# Tuning an antibody against a Simkania hemerythrin domain protein

One glutamate on the helical surface of this target is paired with two antibody arginines at once, while a phenylalanine rests against it. The target is a hemerythrin domain-containing protein from Simkania, possibly just one domain of it, and the binder is an antibody Fv. All structures and changes in binding described here are predictions, and none has been measured.

Target sequence: MDKTLACLIDEIIQAHHEYLRQELPSILELLNKMVKLEGERQPKWNALKAVFIQFFIETNTHLTQEENLLFPMIRKIEEPISIVDLGQVQALVAILEKEHETLDALMIEMATLTKEIRVNQTGSSNAQIIFDKLHQLEIDMEIHAHKEDHVLFPQALSRSRKSNF

Starting antibody: VH: QVQLQESGPGLVKPSQTLSLTCSFSGFSVSSSFSGWGWIRQPSGKGLEWLAHINNKDKISYNPSLKSRLTISKDTSKNQVSLKITSVTAADTAVYFCARMPSMPRYGRDWGQGTLVTVSS VL: DIQMTQSTSSLSASVGDRVTITCRASQDIYNELSWYQQKPGKAVKLLIYYAKKLESGVPSRFSGSGSGTDYTLTISSLQQEDFATYFCLQYFSIPGTFGQGTKLEIK

Folding the sequences together gives this model.
């Protein structure tokens, strides 16, 4: 059976948005500790934290825009009698897809910095915990963005066109 | 479900350019957080990583083959392509495309492969 | 280039056996290793990434272990469908490099 758009939105929030809300503060706390412990000896910990803070801020803004603006409009598409402005849906989708590109660039930068730190690091268990969490974050973002960009948003735009007869 | 399918010439003569195309369904070459790569397997030999391209058009090549390789994307056709110039019998292999992260990492989804033979 | 060695090219086992397959890297690869299953005529299947993480949809009888330069794929109770070639990939440095593969044959 095909999923409703509301069901897909619930899945995205529960699987990905809640994960981000839980994990991003945890990673920042670990990065703060690592900068204190090793930031003078390995300045790239400071660079990694700076990029991560930008990623964290951009992610919070992105999730807020989705949950408070776009997702409510998408849920209305499936209501029996609803008026959904296709132009507003298209504009918000375009903005959010560009934000995914920004987040991807930040993720690439974090992955690059992590690799540079790792080749000069002597096996700290705290460092390895951070590297594990950042790798899982990268994986989550790949799956998360695919569900939005290539399942949810296209289906929302297609069904909006039908509603505007 | 993501599906990848390689398409190639089957037979190529020595010194010519080998061109391969990877087509996608269930996924877009425009996807953020994603990249695409090529791997080959000569008959009876191990796998060899060739190239990776991501959504930002950042390209990585196997350094030993870099001078002969070109990877590219075509967003309008939802395809990724690989060209290998000046082929020899050593380029005879099964060629695979794979969906990867935006960094050149593991292959998450692979095509079934296409055999290319370089022979006179 | 980082060299990946799978010292065993072929391994025979019976259904129900515990099987281990090892890869050794020529340098530390910081858990940036993946394991794959290859069957003739089928798409290559990702089993394990980041040394120990199980890919979605892969049976729990598959697991990865190791660190540094030594990594192991374990199949806890071999099934009929596990007859295949298994290989590792390091993705820590470019070019990514593969082990030569271990063909798992059922007795």
């Amino acid at each position: 059976m095909d999923k409703t758009l509301a069901c897909l939105i619930d899945e995205i929030i529960q699987a990905h948005h809640e994960y981000l809300r839980q994990e991003l503060p945890s990673i920042l706390e670990l990065l703060n500790k690592m900068v204190k412990l090793e930031g003078e000896r390995q300045p790239k910990w400071n660079a990694l934290k700076a990029v991560f803070i930008q990623f964290f801020i951009e992610t919070n803004t992105h999730l807020t825009q989705e949950e408070n603006l776009l997702f409510p409009m998408i849920r209305k598409i499936e209501e029996p009698i609803s008026i959904v402005d296709l132009g507003q849906v298209q504009a918000l989708v375009a903005i959010l897809e560009k934000e995914h590109e920004t987040l991807d660039a930040l993720m690439i930068e974090m992955a690059t910095l992590t690799k540079e730190i790792r080749v000069n690091q002597t096996g700290s268990s705290n460092a390895q915990i951070i590297f594990d969490k950042l790798h899982q974050l990268e994986i989550d973002m790949e799956i998360h963005a695919h569900k939005e960009d290539h399942v949810l948003f296209p289906q929302a735009l297609s069904r909006s066109r039908k509603s505007n007869f | 479900q993501v599906q990848l399918q390689e398409s190639g010439p089957g037979l190529v003569k020595p010194s010519q350019t080998l061109s391969l195309t990877c087509s996608f369904s269930g996924f877009s070459v425009s996807s953020s957080f994603s990249g695409w790569g090529w791997i080959r397997q000569p008959s009876g030999k191990g796998l060899e990583w060739l190239a990776h391209i991501n959504n930002k058009d950042k390209i990585s090549y196997n350094p030993s083959l870099k001078s002969r390789l070109t990877i590219s994307k075509d967003t309008s056709k939802n395809q990724v392509s690989l060209k290998i110039t000046s082929v020899t019998a050593a380029d005879t292999a099964v060629y695979f495309c794979a969906r990867m992260p935006s960094m050149p990492r593991y292959g998450r989804d692979w095509g079934q492969g296409t055999l290319v033979t370089v022979s006179s | 280039d980082i060299q990946m060695t799978q010292s065993t090219s072929s391994l025979s086992a019976s259904v129900g056996d515990r099987v281990t397959i090892t890869c050794r890297a020529s340098q530390d690869i910081y858990n940036e290793l993946s394991w794959y299953q290859q069957k003739p005529g089928k798409a290559v299947k990702l089993l394990i990434y980041y040394a120990k993480k199980l890919e979605s949809g892969v049976p729990s009888r598959f697991s990865g272990s190791g660190s540094g330069t030594d990594y192991t794929l374990t199949i806890s109770s071999l099934q009929q469908e596990d007859f295949a070639t298994y290989f590792c990939l390091q993705y820590f440095s470019i070019p990514g490099t593969f082990g030569q593969g271990t063909k798992l044959e059922i007795k």

Numbering runs sequentially along each chain. Antibody residues are marked heavy or light, and all others belong to the target.

That glutamate is Glu142, and its partners are heavy Arg99, Arg108 and Phe33. The light chain meets Lys115, Arg118, Asp132 and His135. Each round mutates the current lead, initially the starting antibody, and is compared with it.

## Round 1

Heavy Ser31→Ala, Ser32→Gly and Phe33→Leu, with light Asn31→Thr, come out far behind in the prediction.

Heavy Phe33, in CDR-H1, lies against His100, Leu103, Asp104, Met107, Met141, Glu142 and Ala145. Leucine reaches only Asp104, Met141 and Glu142, suggesting that it underfills a space suited to a broad ring. Heavy Gly32 also gives up the serine's packing on His100 and Asp104, so the cost may be shared.

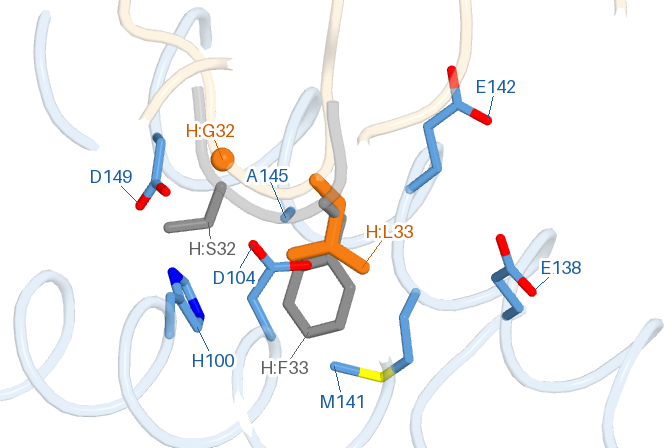
Heavy Phe33→Leu and Ser32→Gly near His100, Asp104 and Met141, with old side chains gray, new ones orange and target residues blue. The close-ups each come from a single predicted structure, whose polar contacts are dashed; only those that persist from model to model count as bonds in the text.

## Round 2

Heavy Ser31→Gly and Asn54→His, with light Asn31→Lys and Phe92→Trp, come out ahead in the prediction.

Light Lys31 forms a salt bridge with Asp132, where asparagine had no steady contact. In CDR-L3, light Trp92 keeps the backbone hydrogen bond to Lys115 and spreads its larger ring over Lys115, Arg118 and Val119. Heavy His54 adds a hydrogen bond to Asp104. Together these plausibly outweigh the bond to His150 lost with heavy Ser31. All four mutations enter the current lead.

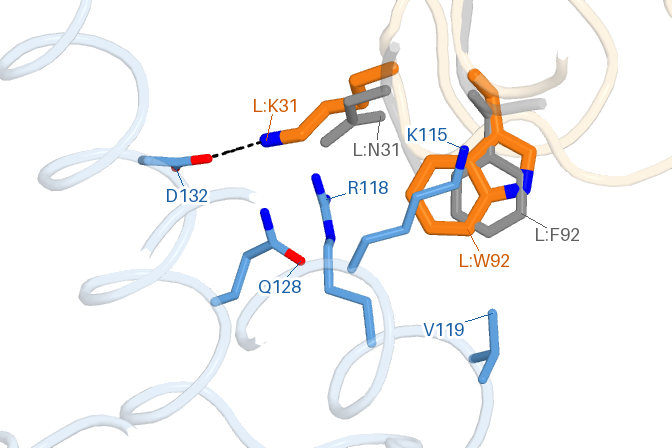
Light Phe92→Trp and Asn31→Lys with Lys115, Arg118, Val119 and Asp132.

## Round 3

With heavy Gly26→Ala, Ser34→Pro and Ser102→Gly and light Lys31→Glu, the design falls far behind in the prediction.

No reliable pose emerges, so only the old contacts can guide us. Glycine removes the hydroxyl that heavy Ser102 offers Asp104, and light Glu31 would put a negative charge beside Asp132. Proline could also distort CDR-H1.

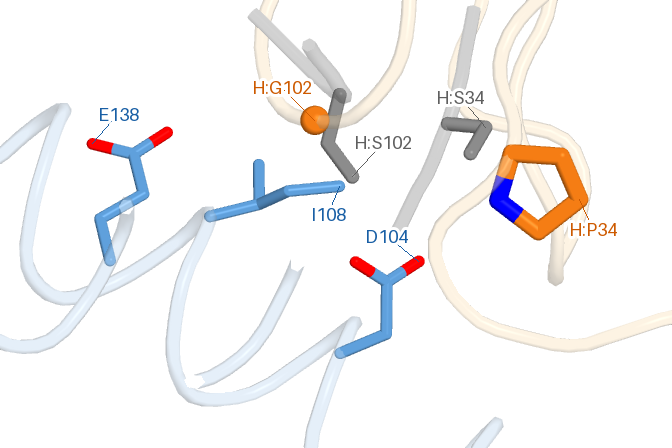
Heavy Ser102→Gly and Ser34→Pro near Asp104, Ile108 and Glu138.

## Round 4

Heavy Gly31→Ser, Met103→Ala and Tyr106→Leu, plus light Lys31→Asn, come out about level in the prediction.

Heavy Ser31 regains its hydrogen bond to His150, while heavy Ala103 trades methionine's packing on Ile108 and Ala111 for contact with Glu138. The salt bridges from light Lys31 to Asp132 and heavy Arg105 to Glu138 disappear. Gains may offset losses, or these contacts may be worth little. The current lead stays.

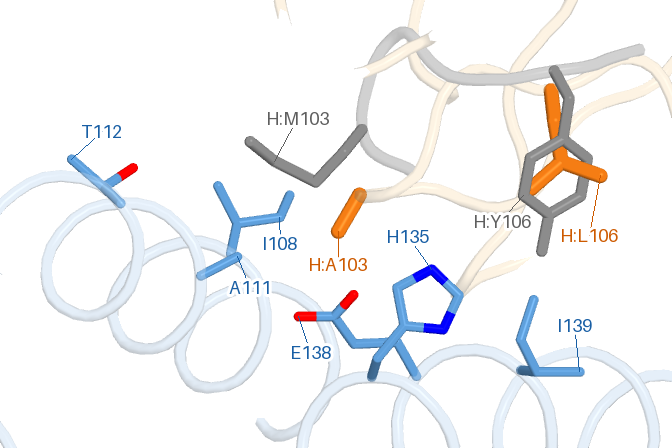
Heavy Met103→Ala and Tyr106→Leu with Ile108, Ala111, His135 and Ile139.

## Round 5

The prediction puts heavy His54→Thr and Lys58→Tyr, with light Trp92→Phe, behind the current lead.

Heavy Thr54 loses the hydrogen bond to Asp104. Light Phe92 retains its backbone bond but packs only on Val119. Heavy Tyr58 gains contact with Ile108, apparently too little to compensate. The result supports histidine and tryptophan as a pair without separating their contributions.

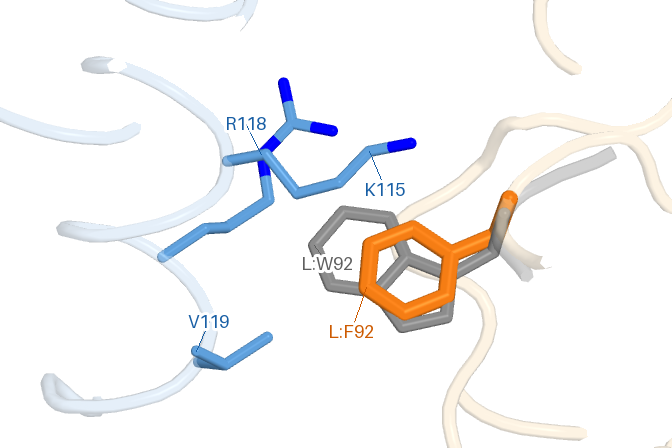
Light Trp92→Phe beside Lys115, Arg118 and Val119.

## Round 6

Heavy Phe27→Glu, Phe33→Val, Arg105→Gln and Tyr106→Gly land far behind in the prediction.

The complex cannot be placed with confidence. In the current lead, heavy Phe27 covers His146 and His150, and heavy Arg105 pairs with Glu138. Removing both while shrinking heavy Phe33 to a short, branched valine probably strips away too much support.

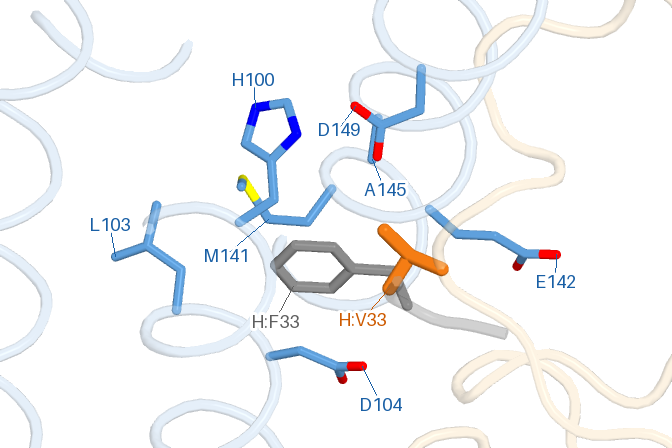
Heavy Phe33→Val laid onto the earlier design's pose, near His100, Leu103, Met141 and Glu142.

## Round 7

Heavy Phe27→Asn, Ser32→Arg and Lys56→His, together with light Tyr50→His, come out far behind in the prediction.

Heavy Arg32 gains salt bridges with Glu101 and Asp149, and heavy His56 exchanges a salt bridge with Glu101 for a hydrogen bond to Asp104. However, heavy His54 and Ser102 lose their bonds to Asp104, heavy Asn27 no longer covers His150, and light His50 stops packing on Asp132. New charge pairs do not guarantee better predicted binding.

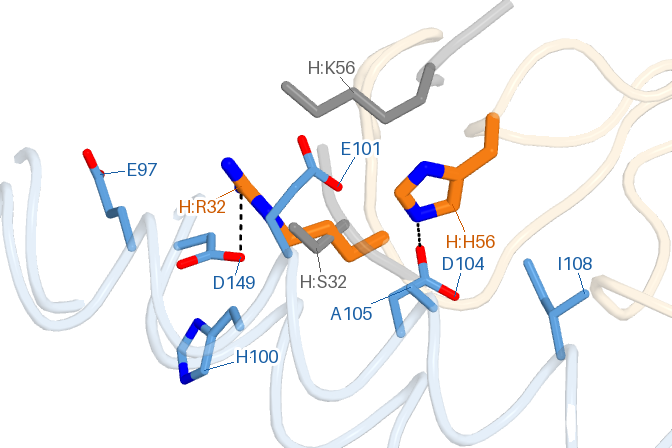
Heavy Ser32→Arg and Lys56→His among Glu97, Glu101, Asp104 and Asp149.

## Round 8

Combining heavy Gly26→Asn with light Tyr30→Trp, Lys31→Asn and Tyr50→Gln leaves the design far behind in the prediction.

Light Trp30 meets Arg118 much as tyrosine did. Light Gln50, in CDR-L2, keeps contact with His135 but loses Asp132, as does light Asn31. Because the same lysine reversion was tolerated in round 4, losing the tyrosine or both Asp132 partners together is more suspect. Heavy Asn26 might also disturb its loop.

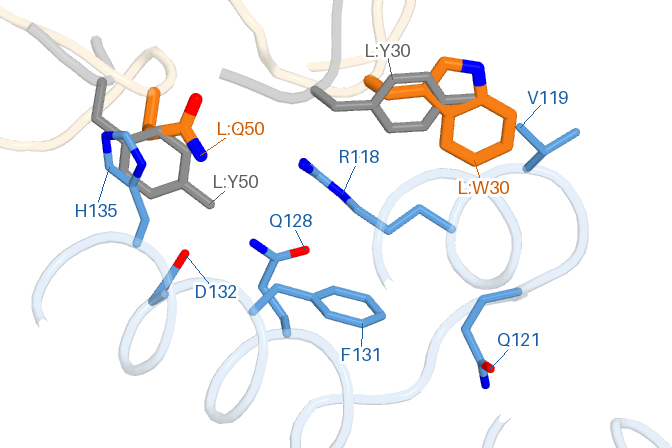
Light Tyr50→Gln and Tyr30→Trp with Arg118, Asp132 and His135.

## Round 9

Heavy Gly26→Asp, Ser102→Tyr and Arg108→Tyr, plus light Glu32→Leu, finish far behind in the prediction.

There is no dependable pose to inspect. The mutations remove the charges behind two salt bridges, heavy Arg108 to Glu142 and light Glu32 to Arg118. Tyrosine may also be too bulky where heavy Ser102 fits against Asp104 and Ile108.

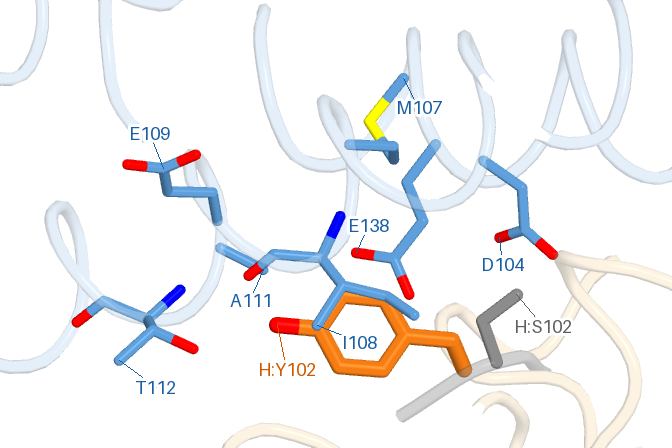
Heavy Ser102→Tyr laid onto the earlier design's pose, near Asp104, Met107 and Ile108.

## Round 10

For heavy Lys56→His and Arg105→Gly with light Lys53→Trp, the prediction is roughly a tie.

The salt bridges to Glu101 and Glu138 go, while light Trp53 gains packing on His135 and Gln136. Heavy Asn55 takes over hydrogen bonding to Asp104 from heavy His54 and Ser102. This suggests that the two bridges are dispensable and that Asp104 can change partners. The current lead is kept.

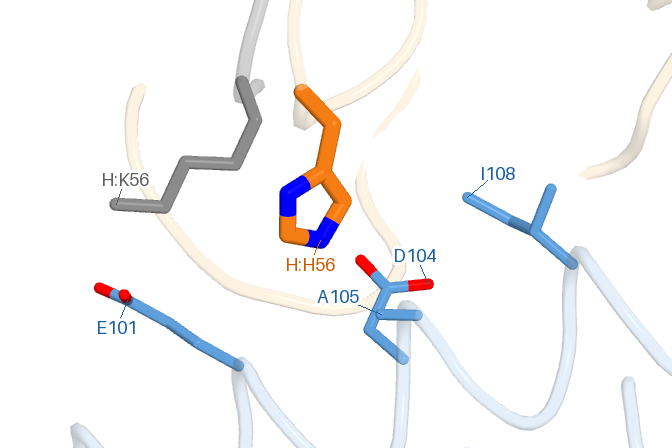
Heavy Lys56→His near Glu101, Asp104 and Ile108.

## Round 11

Heavy Ser32→Val, Pro101→Ile and Tyr106→Phe also come out about even in the prediction.

Heavy Val32 packs on His100, Glu101 and Asp104 but lacks serine's hydrogen bond to the Glu101 backbone. In CDR-H3, heavy Ile101 reaches Glu138, Ile139 and Glu142, and heavy Phe106 rests on Ile139. Much of the added nonpolar surface meets charged residues, which may explain why it brings no clear gain. None of these mutations is kept.

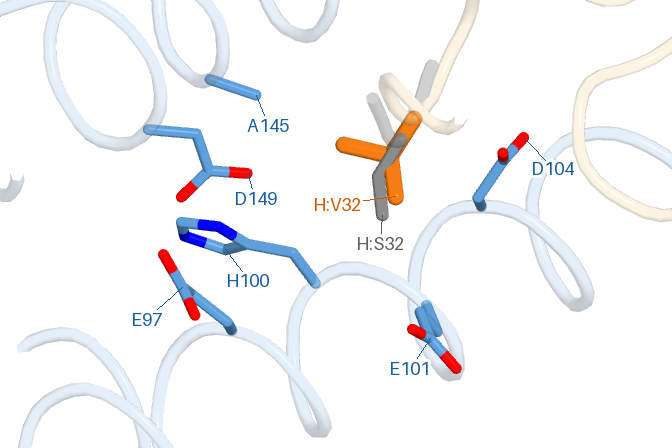
Heavy Ser32→Val beside His100, Glu101 and Asp104.

## Round 12

Heavy Phe33→Asn, Lys56→Tyr, Met103→Phe and Tyr106→Phe come out behind in the prediction.

Heavy Asn33 keeps the backbone bond to Asp104 but packs only on Glu142, abandoning Leu103, Met107 and Met141. A small amide seems a poor match for those nonpolar side chains. Heavy Phe103 loses Ala111 and heavy Tyr56 cannot form the Glu101 salt bridge, though other replacements at those two positions were tolerated.

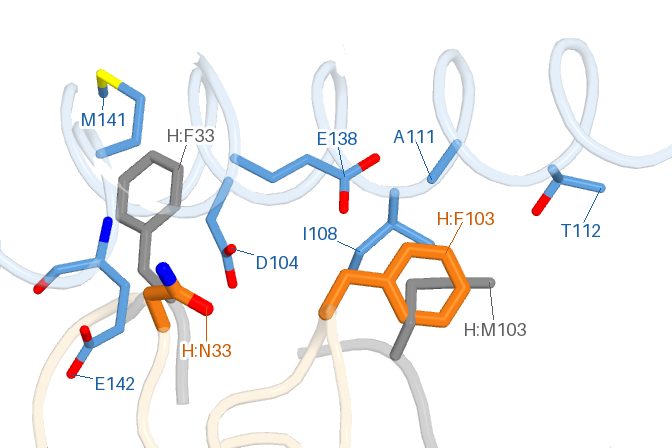
Heavy Phe33→Asn and Met103→Phe with Asp104, Ile108, Met141 and Glu142.

## Round 13

Heavy Ser34→Ile and Tyr106→Leu, with light Lys52→Asn, come out ahead in the prediction.

Their own contacts do not explain why. Heavy Ile34 only grazes His150, heavy Leu106 brushes Ile139, and light Asn52 makes no steady contact. Elsewhere, heavy Pro101 now packs on Glu142, light Glu32 packs on His135, and light Tyr49 hydrogen-bonds to Gln136, so the loops may settle differently. Heavy Leu106 also appeared in the tie of round 4 and cannot claim the credit alone. All three mutations join the current lead.

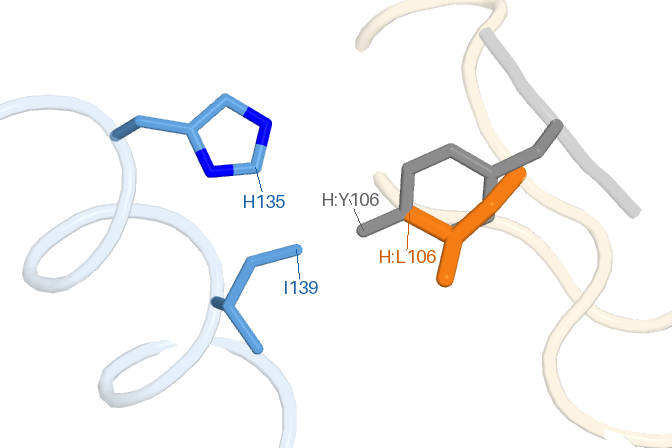
Heavy Tyr106→Leu near His135 and Ile139.

## Round 14

The prediction places heavy Ser28→Gly, Phe33→Tyr, Leu106→Tyr and Arg108→Leu far behind.

The variant has no convincing pose. Heavy Tyr33 would bring a hydroxyl into a partly nonpolar space, and heavy Leu108 cannot pair with Glu142. Glycine might also loosen the backbone where heavy Ser28 bonds to His150.

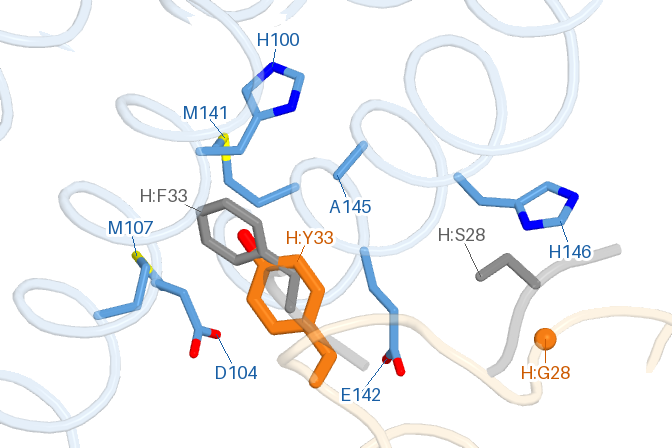
Heavy Phe33→Tyr and Ser28→Gly with His100, Met107, Met141 and His146.

## Round 15

Heavy Ser28→Phe, Arg99→Gln and Ser102→Thr, plus light Tyr50→His, trail far behind in the prediction.

Heavy Gln99 loses the Glu142 salt bridge, although heavy Arg105 forms one instead. Heavy Thr102 leaves Asp104 and Ile108 for Glu138 and Glu142. Light His50 still bonds to Asp132 but loses tyrosine's packing there and its bond to Arg118. New packing by heavy Phe28 on His150 and Pro154 apparently cannot cover these losses.

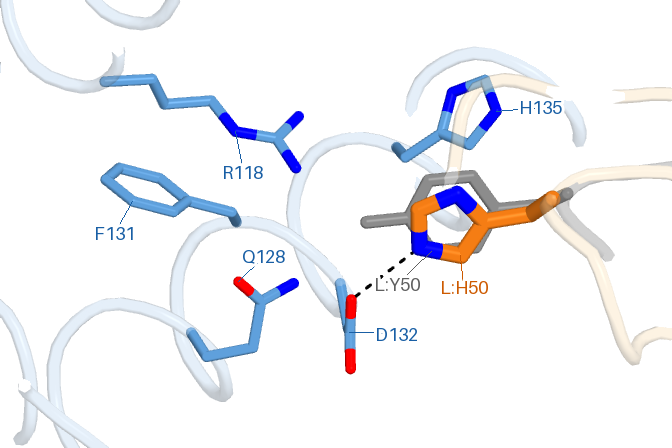
Light Tyr50→His with Arg118, Asp132 and His135.

## Round 16

Heavy Phe27→Asn, Phe33→Leu and Arg108→Asn, with light Tyr91→Phe, come out far behind in the prediction.

The pose is too uncertain to read. The mutations remove two contacting rings from CDR-H1, one charged partner of Glu142, and the hydroxyl that light Tyr91 offers His135. Any of these losses could contribute.

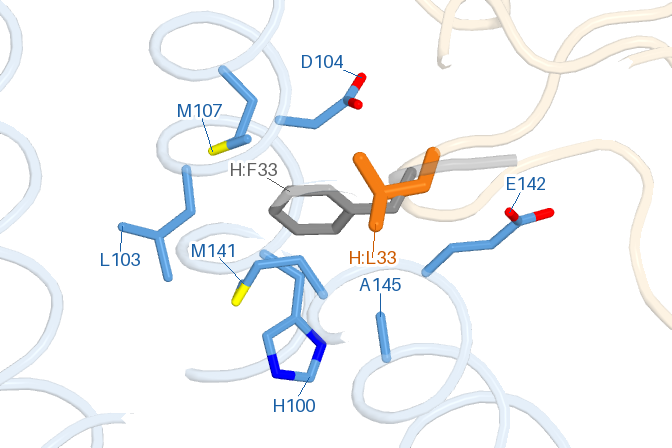
Heavy Phe33→Leu with His100, Leu103, Met107, Met141 and Glu142.

## What this target wants

The best design is that of round 13, which comes out ahead of the start in the prediction and has a confidently modelled interface. It carries heavy Ser31→Gly, Ser34→Ile, Asn54→His and Tyr106→Leu, and light Asn31→Lys, Lys52→Asn and Phe92→Trp.

Final antibody: VH: QVQLQESGPGLVKPSQTLSLTCSFSGFSVSGSFIGWGWIRQPSGKGLEWLAHIHNKDKISYNPSLKSRLTISKDTSKNQVSLKITSVTAADTAVYFCARMPSMPRLGRDWGQGTLVTVSS VL: DIQMTQSTSSLSASVGDRVTITCRASQDIYKELSWYQQKPGKAVKLLIYYANKLESGVPSRFSGSGSGTDYTLTISSLQQEDFATYFCLQYWSIPGTFGQGTKLEIK

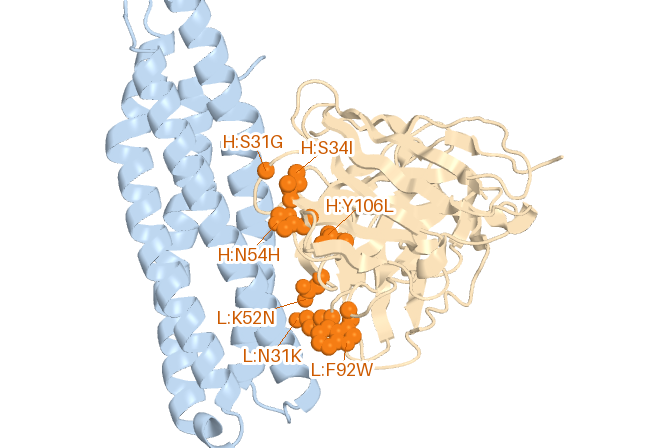
The whole final complex, with the target pale blue, the antibody pale orange and side chains that differ from the start as orange spheres.

Because mutations always came in groups, each preference is an inference. On the heavy chain, the predictions favor Phe33 against Leu103, Met107 and Met141, Phe27 over His146 and His150, and Arg99 and Arg108 facing Glu142. They also favor hydrogen-bond donors around Asp104, supplied here by heavy His54 and the small Ser102.

On the light chain, they favor Tyr50 spanning Asp132 and His135, and the broad ring of Trp92 over Lys115, Arg118 and Val119. Light Lys31 suits Asp132, though its loss can be absorbed. Light Glu32 and Tyr91 supply a charge for Arg118 and a hydroxyl for His135, each tested only once.

Heavy positions 32, 56, 101, 103, 105 and 106 have some room for change. The predictions argue against replacing heavy Phe33, even with leucine or tyrosine, neutralizing heavy Arg99 or Arg108, or shortening light Tyr50. Heavy Gly26, Phe27 and Ser102 are also best left alone, since every variant that altered them fell far behind.